Target, an FCD domain-containing protein from Streptomyces: MAAADAVRRVRRLAEVDPDAHQERLARALAHSAKISLDAGHDLRTALSAVAEAEELYLILAEESRSNIAAYAPYFQTALDLHADILEPLGRTTEAGALRRLRRTGDPTEVRRMILRGR

Starting design, a 91-residue minibinder: EEEEEEEEDLELEKEIIEEYKKNPSFEVFFAFLLVRRRRRRRYRRLGRKGKTNDNYEDLLALIIEKFEEEGLTIEEILEELIEEVEEEEEQ

The two are predicted to dock like this:
Amino acid sequence: MAAADAVRRVRRLAEVDPDAHQERLARALAHSAKISLDAGHDLRTALSAVAEAEELYLILAEESRSNIAAYAPYFQTALDLHADILEPLGRTTEAGALRRLRRTGDPTEVRRMILRGR
Amino acid sequence: EEEEEEEEDLELEKEIIEEYKKNPSFEVFFAFLLVRRRRRRRYRRLGRKGKTNDNYEDLLALIIEKFEEEGLTIEEILEELIEEVEEEEEQ
């Protein structure tokens, strides 16, 4: 309830002044989704919230190429949360797809194993 | 003018895919999503139909579907998304 109220307030602020509040809205949405996941309640609402946070990070990144590097990690974290929410909803193959997507361009796992197992 | 912007974005998507092939990274994939979002907004303004005219949630669902049903790599999915738009443009 408190997290949902915070999201509603920040959303109204972002509608009036996006430059000042859109990042705050994205973080509030992700936080609200994480709380719902941890409580095991309102998982479909949590799913919508994390998807909206993902899109807001895309919007925030549109301003410049330097914003791509700034917001890509937040988008990746949101994808992890998205997958975590899908699991208790029974959508495990979709969760796996998101985790595969989130890991794109991460070749270090194989390198780490090779280096460690010398 | 809108046609010029679309051609520029299509070429940019192709360049991003080529960069991904050389240096795979999430940031390069993320850049593709940004260009695709710009194209989708343009399609929406123009009232055009097609798979590329929807919001972020529909794009994400399509990507998930291609992972699940077709077993495609990110590179293959990106190339398919471009091909779908090119087929629509040929009309």

The site is mostly helical, with nonpolar target residues such as Leu58, Phe75, Leu98 and Leu101 alongside acidic Glu54, Glu55 and Glu62 and a loop carrying Thr104. The binder meets it chiefly through helices 2 and 3. All structures and binding effects here are computed estimates that only experiments could confirm. Each mutant is compared with the working design, the best so far, and substitutions always refer to the binder.

## Mutant 1

What does Y56P do in helix 3?

Prediction: Binding is weaker. Tyr56 hydrogen-bonds to target Glu54 and packs against Glu55, Leu58 and Phe75, whereas the mutant has no reliable pose. Proline lacks a backbone NH and probably disturbs the helix.

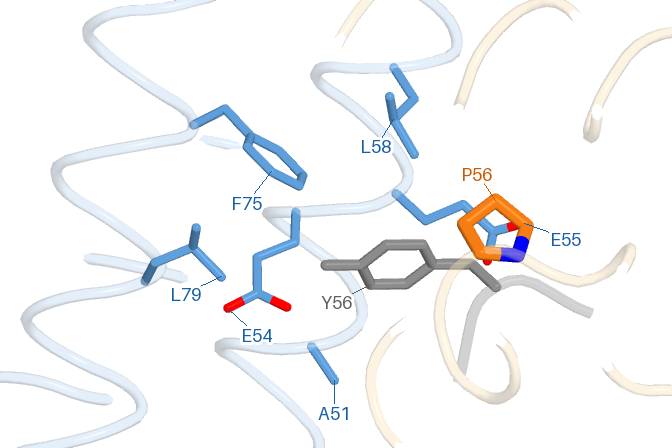
Y56P overlaid on the earlier design's pose near target Glu54, Leu58 and Phe75, with the old side chain gray, the new orange and target residues blue. The close-ups each come from a single predicted structure, whose polar contacts are dashed; the text follows the consensus of the predictions, so the two can differ.

## Mutant 2

How do A31M and I64W fare together?

Prediction: The pair is computed to be highly unfavorable. Ala31 in helix 2 only grazes target Ile68, while Ile64 in helix 3 rests on target Glu94, Ala97 and Leu98. No dependable pose emerges; either larger side chain could be crowding the interface.

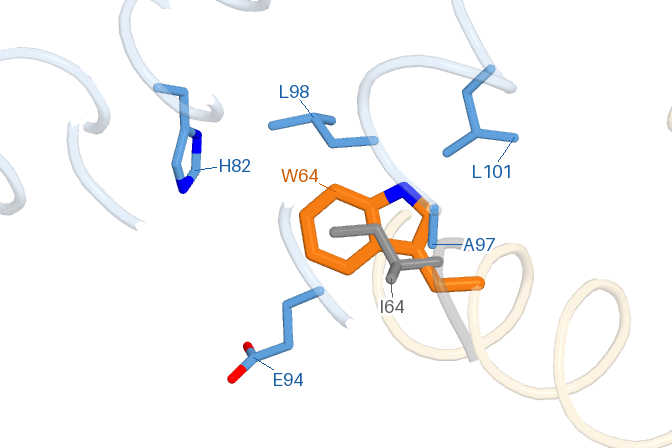
I64W near target Glu94, Ala97 and Leu98.

## Mutant 3

What follows from L33A in helix 2?

Prediction: Binding is reduced, and the pose becomes uncertain. Leu33 lies against target Leu58 and Phe75, and alanine is probably too short to cover that nonpolar surface.

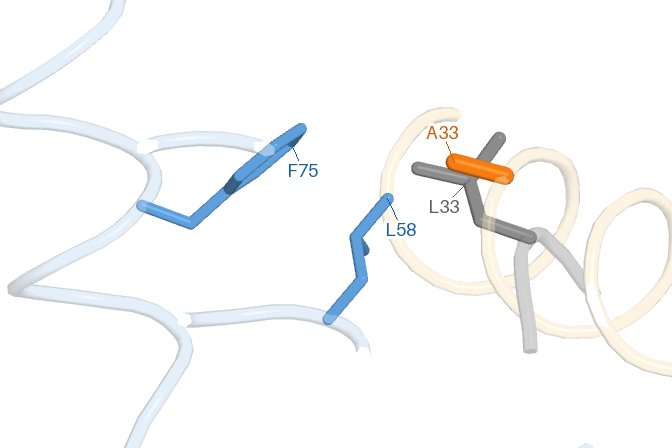
L33A beside target Leu58 and Phe75.

## Mutant 4

What is the effect of R37Y in helix 2?

Prediction: Binding is essentially unchanged. Arg37 forms salt bridges with target Glu55 and Glu62. Tyrosine instead hydrogen-bonds to Glu55 and adds packing on Leu58, though a few contacts elsewhere lapse. The charge appears replaceable.

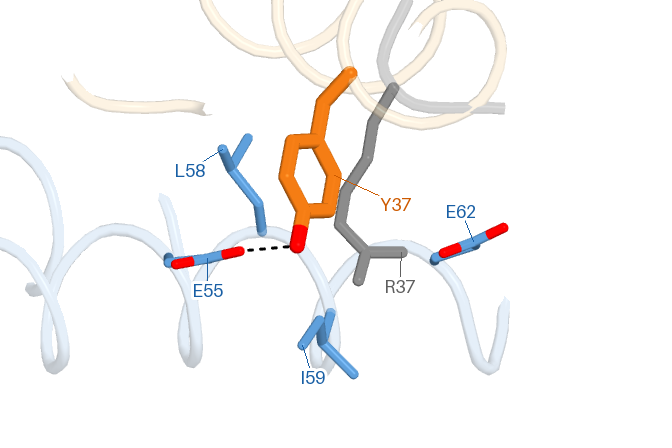
R37Y among target Glu55, Leu58, Ile59 and Glu62.

## Mutant 5

How does F67M fare in helix 3?

Prediction: Binding is much stronger, and this becomes the working design. Phe67 packs on target Ala97, Arg100 and Leu101; methionine keeps Ala97 and Leu101. No added contact explains the gain, but a flexible chain may fit better than a rigid ring.

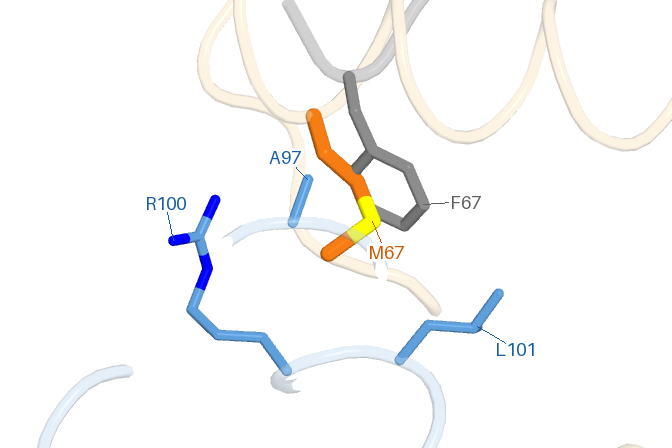
F67M beside target Ala97, Arg100 and Leu101.

## Mutant 6

What does L60F do in helix 3?

Prediction: Binding is greatly reduced. Leu60 sits against target Leu98, while the mutant cannot be placed with confidence. Both side chains are nonpolar, so size or shape is the likely problem.

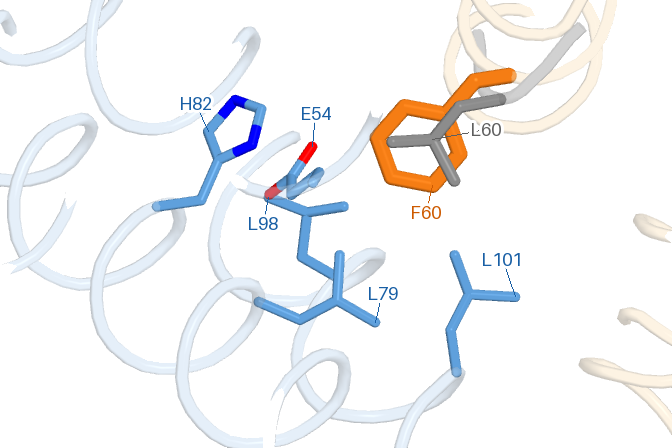
L60F near target Leu79, Leu98 and Leu101.

## Mutant 7

What happens with I64R?

Prediction: Binding is far weaker. Ile64 packs on target Glu94 and Leu98. Arginine keeps Leu98 but brings its positive charge near target Arg91, and the binder's Met67 loses its packing. Repulsion plausibly contributes.

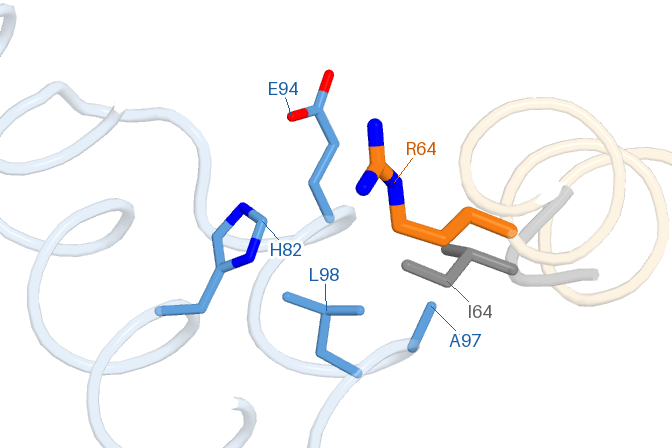
I64R near target Glu94, Ala97 and Leu98.

## Mutant 8

What if L60F is paired with the loop substitution L72P?

Prediction: The pair is computed to be strongly unfavorable. Phe60 reaches beyond target Leu98 to Leu79 and Leu101, but the binder's Glu57 leaves target Ala51 and its Glu68 nears like-charged target Glu94. Position 72 makes no lasting contact either way, and L60F alone already brings a large loss.

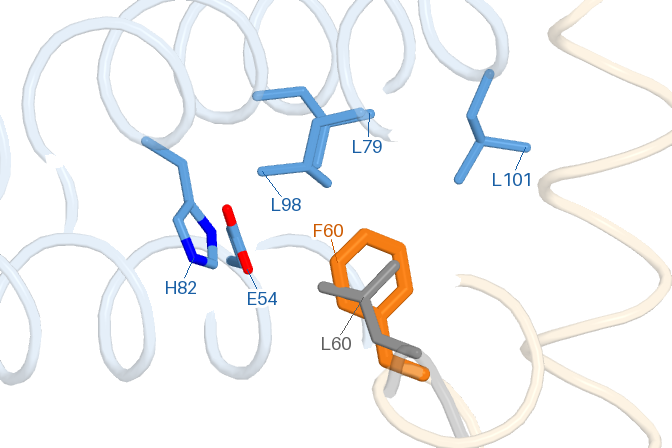
L60F with target Leu79, Leu98 and Leu101.

## Mutant 9

How do R37T and L72W compare with the working design?

Prediction: Binding is about the same. Thr37 gives up the salt bridges to target Glu55 and Glu62 and just brushes Leu58, while Trp72 has no stable target contact. Again, those salt bridges seem dispensable.

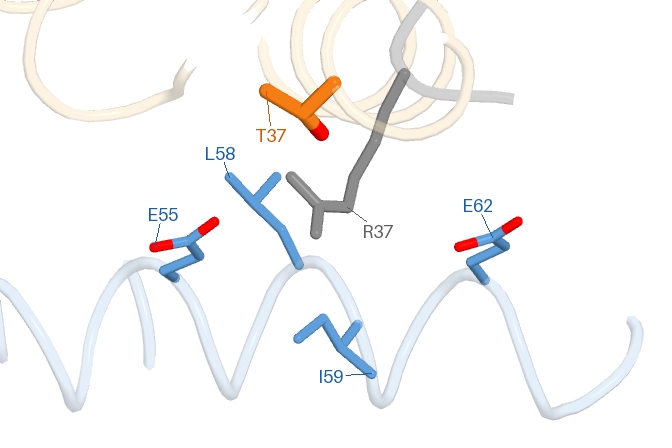
R37T near target Glu55, Leu58 and Glu62.

## Mutant 10

What do L34V and R37H do in helix 2?

Prediction: Binding is improved, and both are carried forward. Val34 retains leucine's contacts with target Leu58, Ala61 and Glu62 but loses Ile68, which the binder's Ala31 now packs against. His37 trades the salt bridges for a hydrogen bond to target Glu55 and packs on Leu58 and Ile59. The smaller pair may let the helix settle better, but neither can be credited alone.

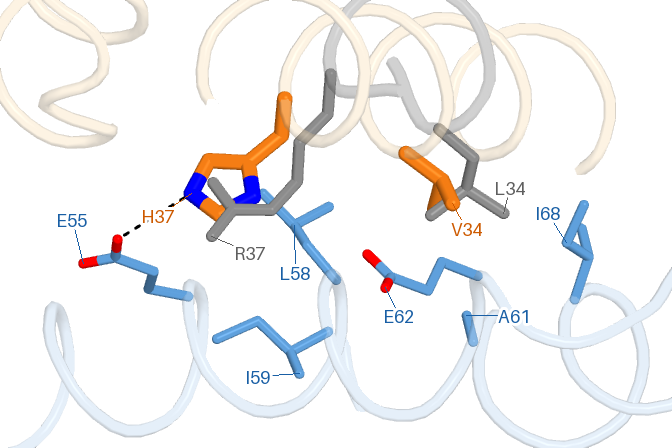
L34V and R37H among target Glu55, Leu58, Ile59, Ala61 and Glu62.

## Mutant 11

What comes of F26Y in helix 2?

Prediction: Binding is effectively unchanged. Tyrosine adds hydrogen bonds to the target backbone at Ala72 and Gln76 but loses phenylalanine's packing on Phe75 and Leu79. The polar gain may offset the nonpolar loss.

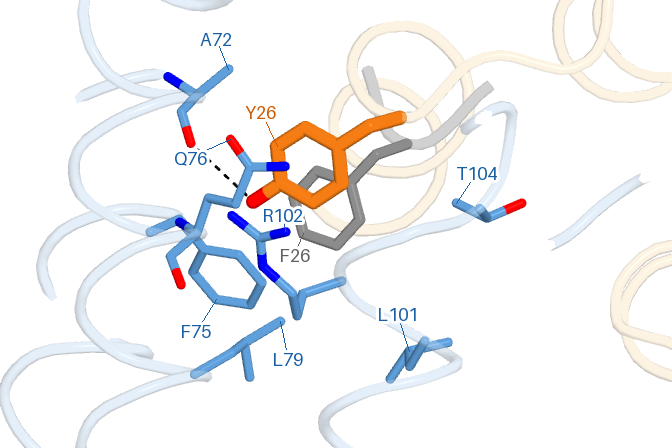
F26Y among target Ala72, Phe75, Gln76 and Leu79.

## Mutant 12

What does the charge reversal E68R do in helix 3?

Prediction: Binding holds roughly level. Glu68 forms a salt bridge with target Arg100; arginine instead hydrogen-bonds to Thr93 and adds packing on Glu94. A long side chain of either charge apparently finds partners here.

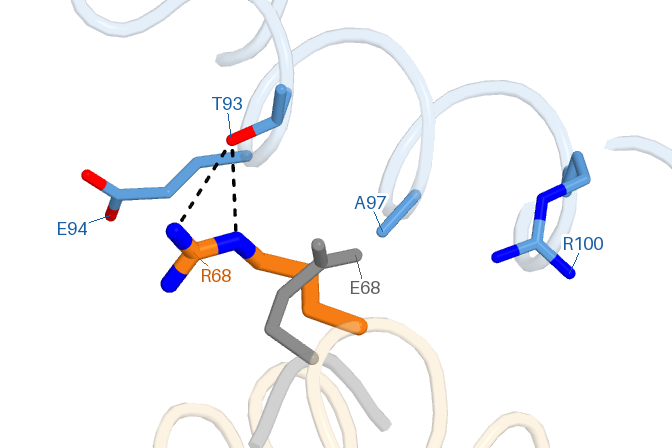
E68R near target Thr93, Glu94 and Arg100.

## Mutant 13

How does V85A fare in helix 4?

Prediction: The substitution is computed to be favorable and joins the working design. Neither residue touches the target consistently, so contacts do not explain this. Alanine's greater helix propensity might steady the binder.

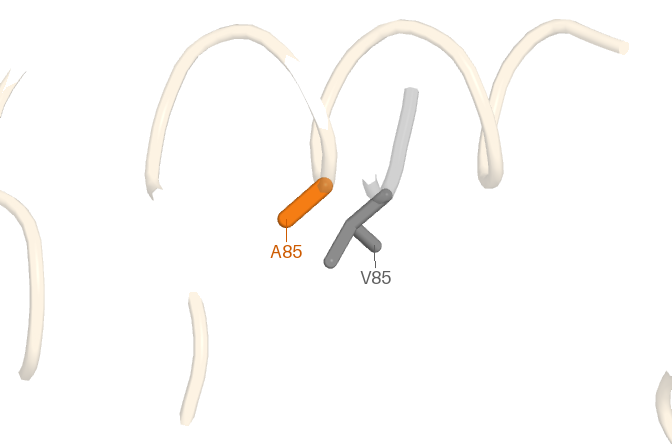
V85A, with no target residue close enough to draw.

## Mutant 14

What about P24E, in the loop before helix 2?

Prediction: Binding is weaker. Pro24 lightly touches target Gly105 and Val110, while glutamate forms a backbone hydrogen bond with Gly105. Losing proline's rigidity may cost more than that bond returns.

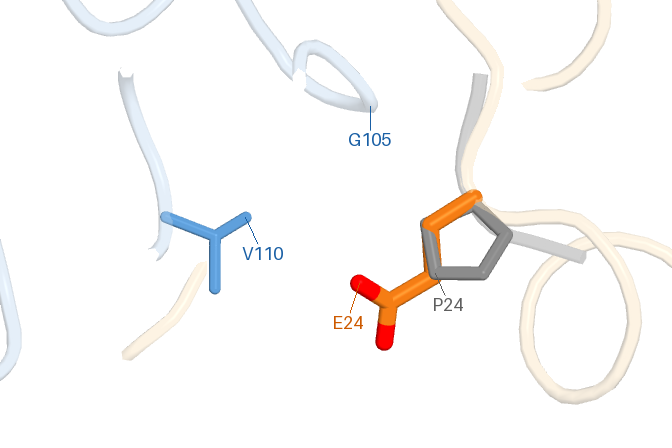
P24E beside target Gly105 and Val110.

## Mutant 15

What is the effect of Y56A?

Prediction: Binding is about unchanged. Alanine loses tyrosine's hydrogen bond to target Glu54 and its reach to Leu58 and Phe75, but still packs on Glu54 and Glu55. This suggests that Y56P suffers from proline's backbone more than from the missing ring.

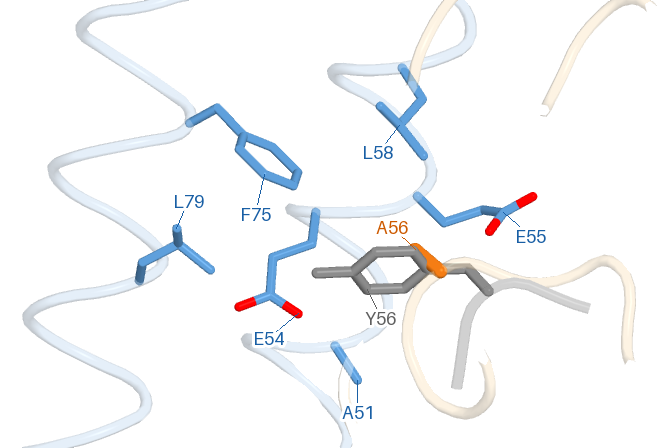
Y56A near target Glu54, Glu55, Leu58 and Phe75.

## Mutant 16

How do H37F and L60W fare together?

Prediction: Binding is sharply reduced. Phe37 lacks histidine's hydrogen bond to target Glu55. Trp60 spreads beyond target Leu98 to Phe75, Leu79 and Leu101, while the binder's Glu57 and Ile63 lose their contacts. Given L60F, bulk at 60 is the likelier cause, though this pair does not isolate it.

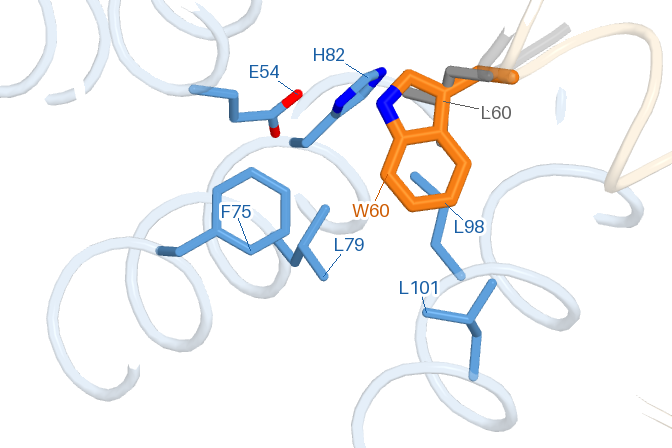
L60W among target Phe75, Leu79, Leu98 and Leu101.

## Mutant 17

What does Y56W do?

Prediction: Binding stays much the same. Tryptophan reproduces tyrosine's hydrogen bond to target Glu54 and its packing on Glu55, Leu58 and Phe75. The position appears to tolerate very different sizes.

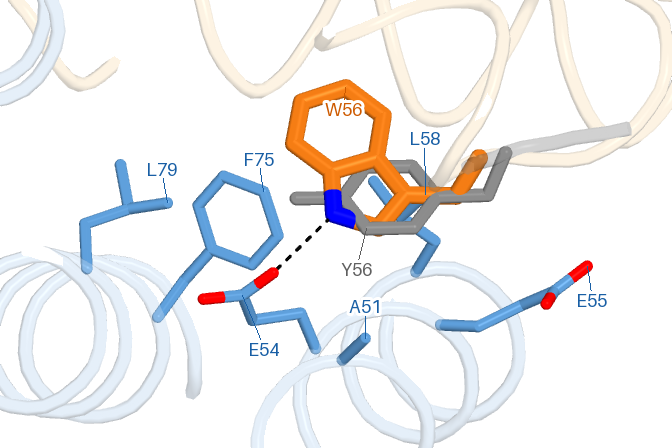
Y56W near target Glu54, Glu55, Leu58 and Phe75.

## Mutant 18

What follows from Y20H in helix 1 combined with L60Y?

Prediction: Binding is much weaker. His20 loses tyrosine's hydrogen bond to target Thr104. Tyr60 leaves target Leu98 for Phe75, Leu79 and Leu101, and the binder's Glu57 and Ile63 again lose contact. Either substitution could contribute, but the pattern fits a ring at 60 pushing helix 3 out of place.

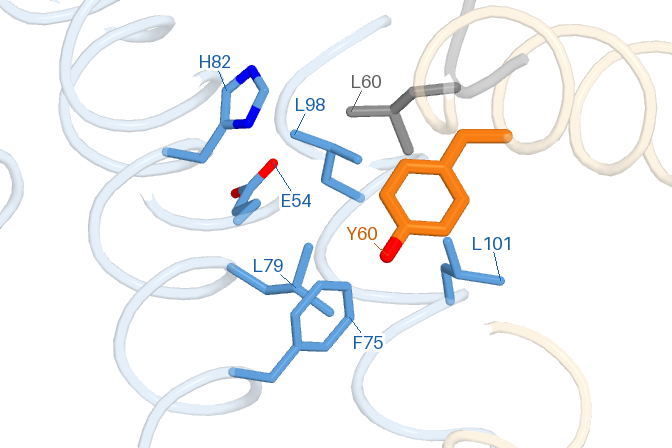
L60Y among target Phe75, Leu79, Leu98 and Leu101.

## What the predictions favor

The best design carries L34V, R37H, F67M and V85A. It has a confidently modelled interface, and its predicted binding is much stronger than that of the starting design.

Final design: EEEEEEEEDLELEKEIIEEYKKNPSFEVFFAFLVVRHRRRRRYRRLGRKGKTNDNYEDLLALIIEKMEEEGLTIEEILEELIEEAEEEEEQ

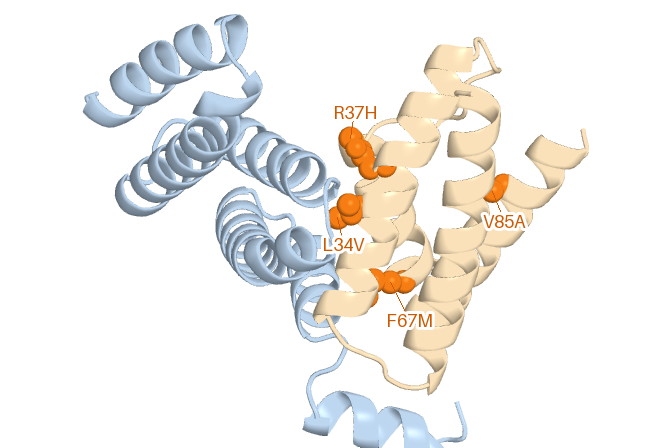
The final complex, with the target pale blue, the binder pale orange and side chains that differ from the start as orange spheres.

The predictions favor nonpolar side chains of well-matched size. On the binder's helix 2, Phe26, Phe30 and Leu33 cover target Phe75, and Phe29 meets target Leu101, although positions 29 and 30 are untested. Valine at 34 with histidine at 37 suits the patch around target Glu55 and Leu58. On helix 3, Leu60 and Ile64 fit against target Leu98, and methionine at 67, beside target Ala97 and Leu101, gives the largest predicted gain. Away from the interface, alanine is preferred to valine at 85.

Binder positions 37, 56 and 68 accept varied side chains, and salt bridges from 37 and 68 appear optional. The predictions argue against aromatic rings at 60, arginine at 64, the A31M and I64W pair, alanine at 33, proline at 56 and glutamate in place of Pro24.